Engineer: A lysine that normally carries a lipoyl cofactor sits in a loop at this site on bacterial glycine cleavage system protein H. The target sequence is: MLYSKTHEWFDKDANRIGITDHAQNALGDLTYIEILVEEGDEVSIGDEIAEIDSVKTSEVVYSPVSGIVASVNEDLEDSPQLINASAENEGWLVSFSSFDKNEDLMNSAAYETYRQEEH

The starting minibinder is: HILLIIITIPLLIPIYIRTRRRVKYYREKVAYYEDNSDRFNGEKDKKKYQDLLDELTYWIFQLHVIRRAIRKKIRELKAQL

Modelled complex:
């Protein structure tokens, strides 16, 4: 599992991305999510892939990798709480059919240090 | 028609701005009640807090709707170019 500075994860074995468990804790209970991409779309690192609303805030989710979208998690529109319950597994947002390596992504240890030092 | 799309987007922007202000207002009110929960313990205070949460939920939904509407119009404009 690899991690971005904007609190997205990438699972290279499943070819999936989502928000970290840390991010969902900071957001609180999600009320709405909109996935901004669809199957076949070409996505670049840093592109907006979703918008999330909670009671506390509204945030944008950025792609941690470049690639071609294979599918989106259609369960999330009706059940954004899947992200609260399982952000790094069932709460996946987008999957890719192909992707380019992002060398700026962190491993779990580096991400833990980063998120504790973030202002 | 492309002209209708170009006219519609500016009309949606004031609605978006007002909706963002409403969401911000109710987020701040809800946060105040939560931060001062030791001072709010009666049945009237619980109802007031729930009323604020209901308003915030309504305006978050409106924000979701208006953002999608604007995004749809921008996509339509790009398809005409």
């Amino acid at each position: 599992m690899l991690y971005s500075k904007t609190h997205e994860w990438f699972d290279k074995d499943a070819n999936r991305i989502g928000i970290t468990d840390h991010a969902q804790n900071a957001l609180g209970d999600l009320t709405y999510i909109e996935i901004l991409v669809e199957e076949g779309d070409e996505v670049s690192i840093g592109d907006e892939i979703a918008e999330i609303d909670s009671v506390k805030t509204s945030e944008v989710v950025y792609s941690p990798v470049s690639g071609i979208v294979a599918s989106v998690n259609e369960d999330l529109e009706d059940s954004p709480q899947l992200i609260n319950a399982s952000a790094e597994n069932e709460g996946w947002l987008v999957s890719f059919s192909s992707f380019d390596k992002n060398e700026d992504l962190m491993n779990s240890a580096a991400y833990e240090t980063y998120r504790q030092e973030e202002h | 028609h492309i002209l209708l799309i170009i006219i519609t987007i500016p009309l949606l922007i004031p609605i978006y701005i007002r909706t963002r202000r409403r969401v911000k207002y109710y987020r701040e009110k809800v946060a105040y009640y939560e931060d001062n929960s030791d001072r709010f313990n009666g049945e009237k205070d619980k109802k007031k807090y729930q009323d604020l949460l209901d308003e915030l939920t309504y305006w978050i939904f409106q924000l979701h709707v208006i953002r999608r509407a604007i995004r749809k119009k921008i996509r339509e404009l790009k398809a005409q170019l």

How do they meet?

Analyst: All structures and binding changes here are computed, and none is confirmed by measurement. From the binder's first helix, R27 hydrogen-bonds to the target's backbone around that lysine, K56. The second helix lies across the target's Y32 and its acidic E34, E51 and D53. Each step's substitutions are compared with the best design so far, the reference.

Engineer: In the model, does I60N+F61Y+L63I tighten or loosen the complex?

Analyst: It loosens it greatly, leaving no reliable predicted placement. In the reference, I60 and F61 rest against the target's Y32, while L63 only grazes its D53 and S58. Added polarity may spoil the packing around the tyrosine, but no single substitution can be blamed.

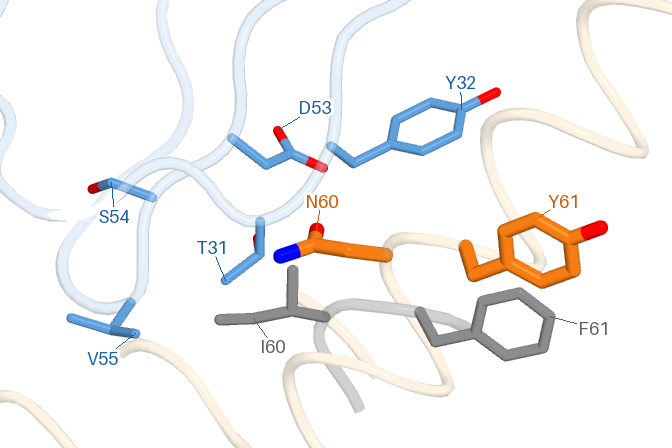
I60N and F61Y near the target's Y32 and D53, with old side chains gray, new ones orange and target residues blue. The close-ups each come from a single predicted structure, whose polar contacts are dashed; some don't hold up in repeat predictions, and the text doesn't count them.

Engineer: Could I60G+R68M boost binding?

Analyst: No, predicted binding falls sharply, and the binder's position becomes uncertain. Glycine removes the side chain touching the target's Y32 and D53 and tends to destabilize helices. Methionine cannot keep R68's salt bridge to the target's E77.

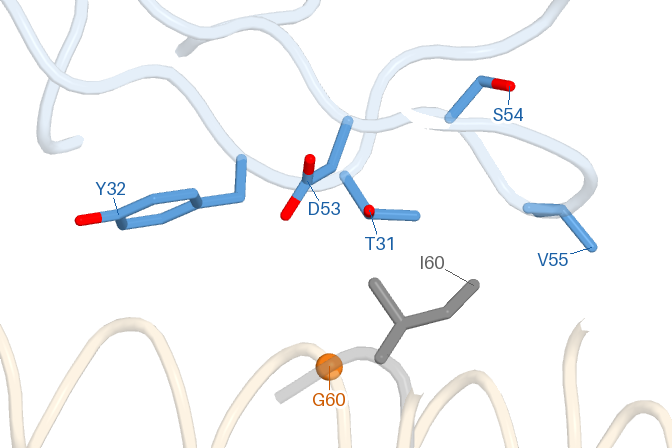
I60G beside the target's Y32 and D53.

Engineer: Would L63I+H64Q+R68W leave binding unaffected?

Analyst: No, it is expected to drop steeply, with no dependable arrangement. Glutamine replaces a ring lying against the target's Y32, and tryptophan puts uncharged bulk near its E34 and E77. Either might contribute.

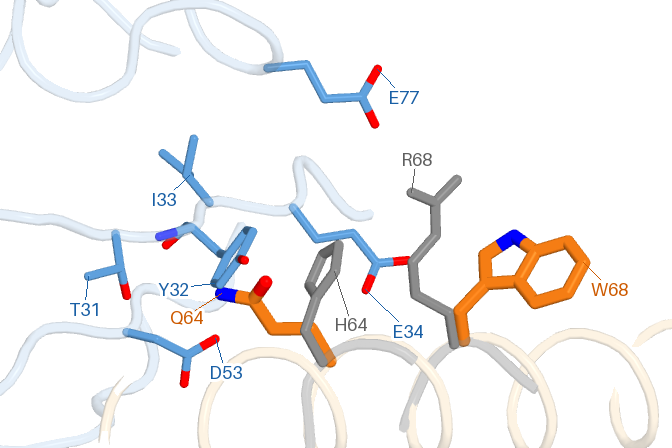
H64Q and R68W superposed on the reference, near the target's Y32, E34 and E77.

Engineer: Does F61N+R68E tighten or loosen the complex?

Analyst: The modelled complex is far looser and has no settled geometry. Asparagine gives up the aromatic contact with the target's Y32, while glutamate plausibly meets repulsion from its E34 and E77.

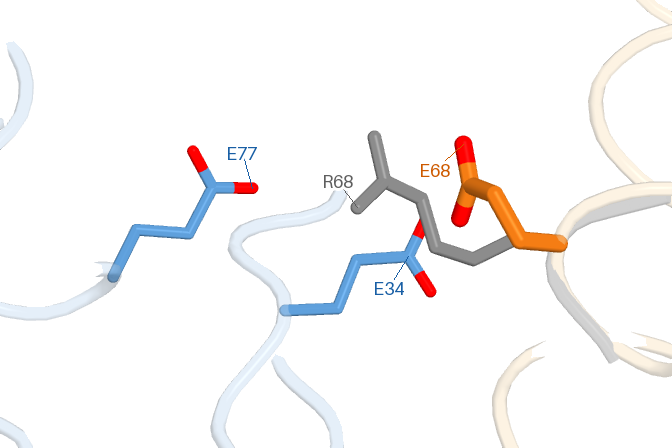
R68E superposed on the reference, near the target's E34 and E77.

Engineer: Could I60K+F61R improve binding?

Analyst: No, it likely reduces binding greatly, and the model cannot place the binder with confidence. Positive charge might seem suited to an acidic target, but these substitutions replace both hydrophobic side chains against its Y32.

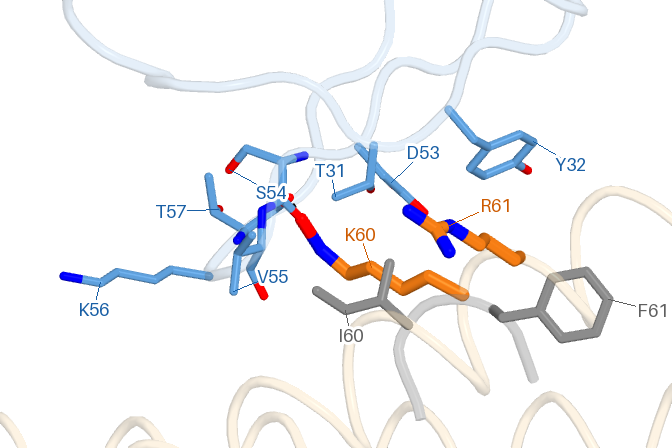
I60K and F61R near the target's Y32 and D53.

Engineer: Is binding unchanged by T57Q+I60L+R71H?

Analyst: No, predicted binding rises, making this the reference. L60 still contacts the target's Y32 and D53, and the binder's Q57 now brushes its T31 and V55. H71 trades salt bridges to the target's E34 and E51 for a hydrogen bond to E34, staying against L36. The binder's R75 also reaches the target's E38. Leucine may fit the helix better than isoleucine, though the credit cannot be divided.

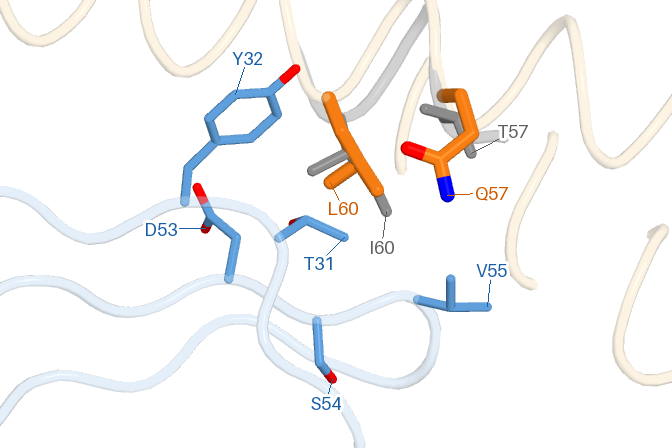
I60L and T57Q near the target's T31, Y32, D53 and V55.

Engineer: What does L60V+L63I+R68E do to the complex?

Analyst: It loosens it severely in the model, which finds no trustworthy fit. Valine shortens the side chain reaching the target's Y32 and D53, and glutamate again replaces the partner of its E77. Valine and isoleucine also branch close to the backbone, which helices tend to disfavor.

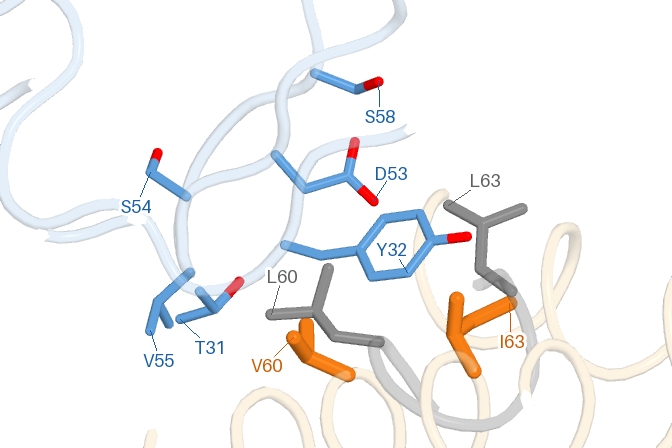
L60V and L63I near the target's Y32, D53 and S58.

Engineer: Could R20S+R68V boost binding?

Analyst: Yes, it likely does, and both substitutions are carried forward. Binder position 20 has no steady target contact before or after. V68 stays against the target's E34 but loses the salt bridge to E77. That bridge is evidently dispensable here, although the contacts do not explain the gain.

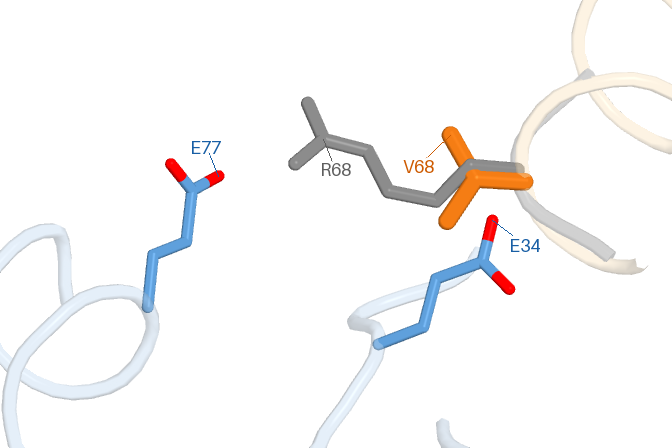
R68V beside the target's E34 and E77.

Engineer: Would T19L+E34A+F61R in the binder leave binding unaffected?

Analyst: Yes, predicted binding is essentially level, so the reference stays. Binder positions 19 and 34 make no lasting target contact. R61 lies against the target's Y32 as phenylalanine does, perhaps using its flat guanidinium group, and L60 regains contact with the target's D53. This points toward lysine at 60 as the trouble in I60K+F61R, though the background differs.

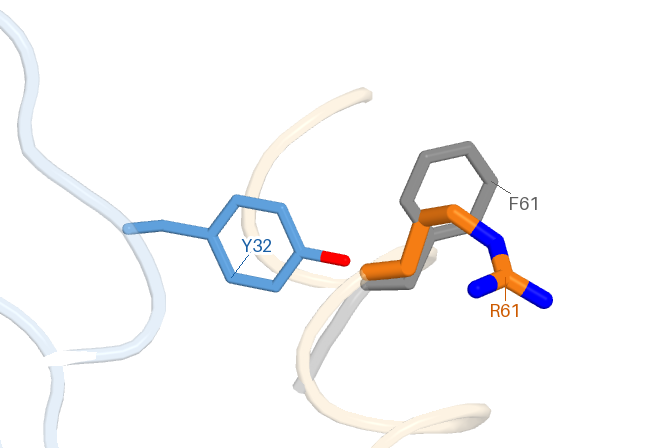
F61R beside the target's Y32.

Engineer: Does L60F+F61V tighten or loosen the complex?

Analyst: It loosens the predicted complex drastically, with no clear docking position. The reference's L60 touches the target's T31 and Y32. A ring there may crowd them, while valine at 61 may fall short of Y32. Hydrophobicity alone appears insufficient.

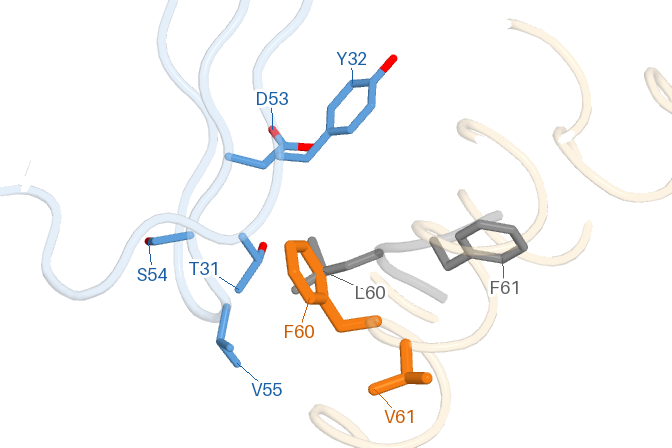
L60F and F61V near the target's T31 and Y32.

Engineer: Could H1S+L63R+H64Y strengthen binding?

Analyst: Yes, the model favors it, and it becomes the reference. Where leucine barely reaches, R63 forms a salt bridge with the target's D53 and a hydrogen bond to its S58. Y64 keeps a ring against the target's Y32, and position 1 stays off the interface. The binder's R67 adds a salt bridge to the target's E34, and L60 touches D53. Better charge pairing is a plausible cause, though R63 is not tested alone.

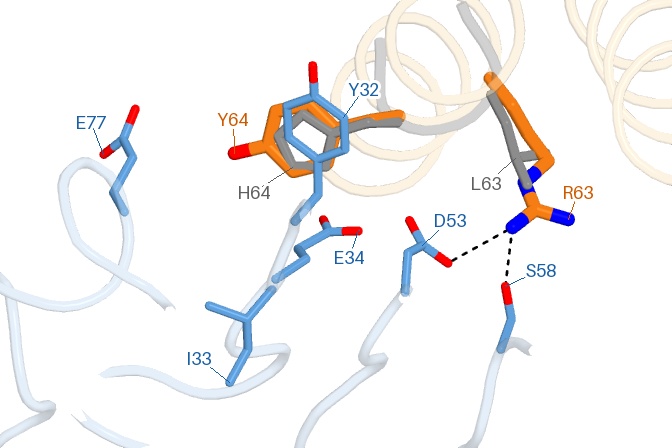
H64Y and L63R near the target's Y32, D53 and S58.

Engineer: Would binding be the same with R27N+L56V+R67Q?

Analyst: No, it is predicted to plunge, and the binder has no convincing placement. R27 hydrogen-bonds to the target's S58 and the backbone of S54, V55 and T57, a span asparagine is probably too short to cover. Valine shrinks the side chain meeting the target's V55, and glutamine cannot reproduce R67's salt bridges to its E34, E51 and D53.

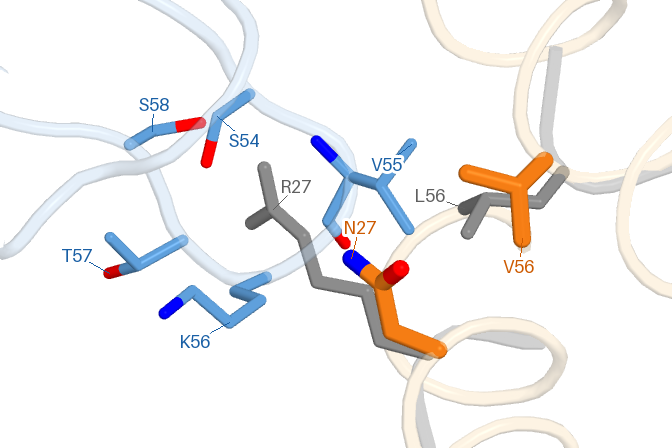
R27N and L56V superposed on the reference, near the target's S54 through S58.

Engineer: Does F61H+V68F tighten or loosen the complex?

Analyst: It loosens it greatly in the model. H61 keeps contact with the target's Y32 and even adds a hydrogen bond, while F68 still meets its E34. However, L60 loses contact with Y32. The bulkier 68 or the altered ring at 61 may shift the helix, at a cost the hydrogen bond does not repay.

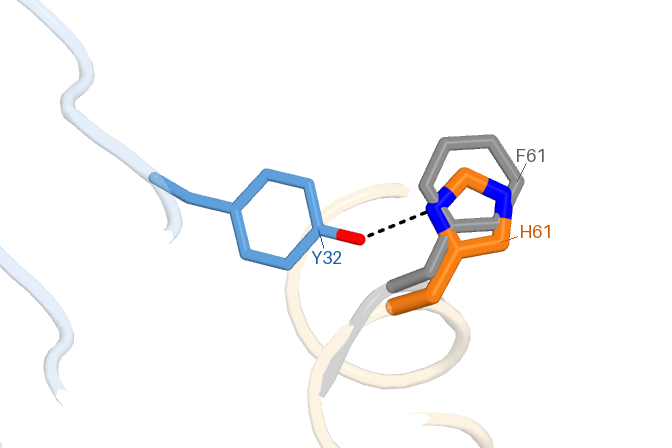
F61H beside the target's Y32.

Engineer: Could R27F+L56Y boost binding?

Analyst: No, it likely weakens binding severely, leaving the orientation unresolved. Phenylalanine offers none of R27's hydrogen bonds to the target's lysine loop, and tyrosine may be too large beside its V55. Both substitutions at 27 come with changes at 56, so their effects remain entangled.

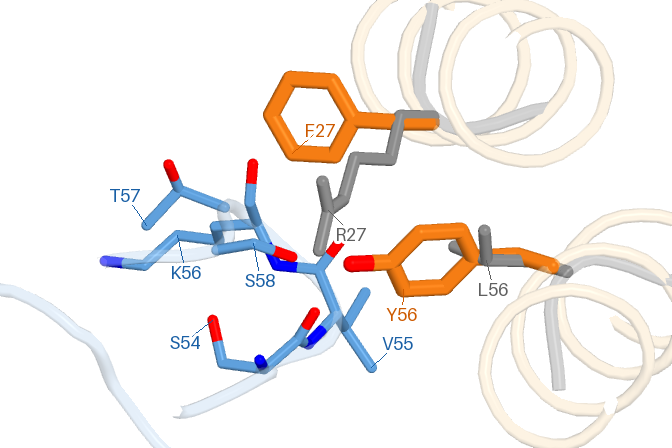
R27F and L56Y superposed on the reference, near the target's V55, K56 and T57.

Engineer: Would L53V+R67M leave binding unaffected?

Analyst: No, a large drop is predicted. The binder's position 53 loses its faint contact with the target's V55. M67 still rests on the target's E51, but the salt bridges to E34, E51 and D53 disappear. Losing the charge amid those acids is the likelier cause.

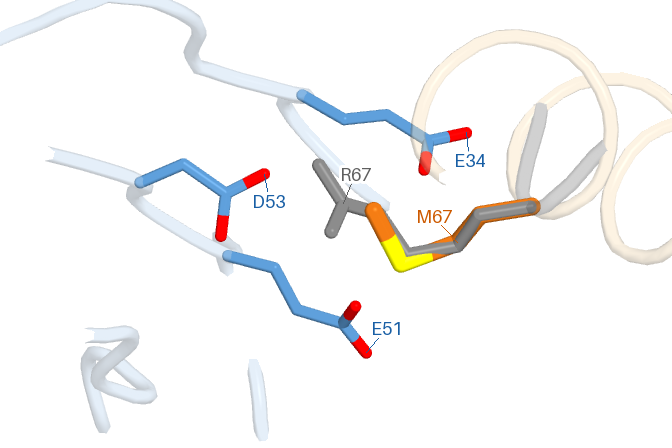
R67M among the target's E34, E51 and D53.

Engineer: Does R21A+K29P tighten or loosen the complex?

Analyst: It tightens the modelled complex, giving a new reference. Neither position has a steady target contact before or after, but the binder's L53 now settles against the target's V55. Proline usually disrupts helices and might shift the first one here, though the contacts leave the gain largely unexplained.

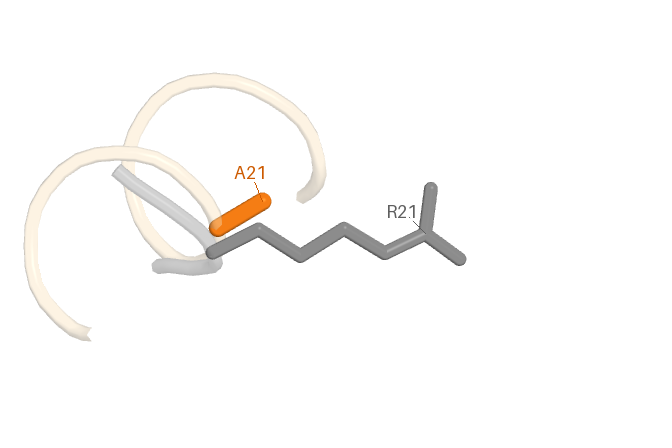
R21A, with no target residue close enough to be drawn.

Engineer: Could I7A+N41S+G42K boost binding?

Analyst: No, binding likely stays level, and the reference is kept. Position 7 in the binder's first helix and positions 41 and 42 in its loop make no steady target contact in either version.

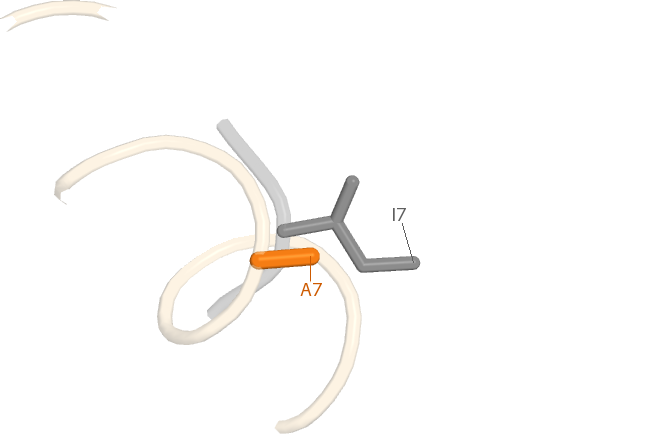
I7A, with no target residue close enough to be drawn.

Engineer: Which design is best overall?

Analyst: The one combining T57Q+I60L+R71H, R20S+R68V, H1S+L63R+H64Y and R21A+K29P. It is predicted to bind far better than the start, with a confidently modelled interface. Its sequence is: SILLIIITIPLLIPIYIRTSARVKYYREPVAYYEDNSDRFNGEKDKKKYQDLLDELQYWLFQRYVIRVAIHKKIRELKAQL

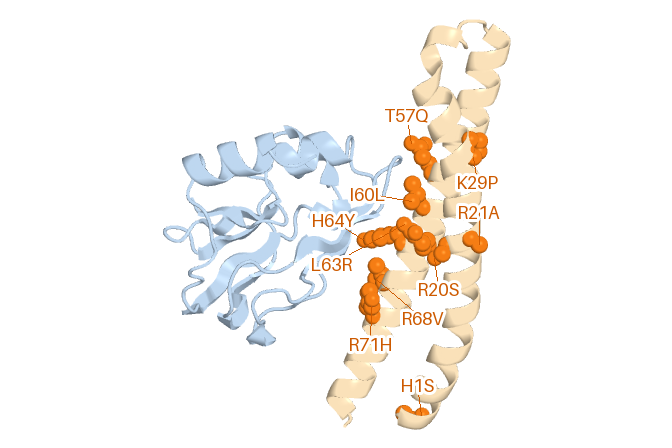
The final complex, with the target pale blue, the binder pale orange and side chains that differ from the start as orange spheres.

Engineer: What does this target want from a binder?

Analyst: The predictions favor arginine at 27 to hydrogen-bond with the target's K56 loop, and leucines at 53 and 56 against its V55. Around the target's Y32, they favor leucine at 60, phenylalanine or arginine at 61, and tyrosine at 64. Arginines at 63 and 67 pair with the target's acids, 63 with D53 and 67 with E34, E51 and D53. A compact V68 and a hydrogen-bonding H71 meet the target's E34, while R75 reaches its E38, D41 and L36 backbone.

They disfavor designs that lose R27 or R67, put polar, smaller or aromatic residues at 60, or place acid or large rings at 68. Because substitutions always come in groups, these preferences are inferences from combinations.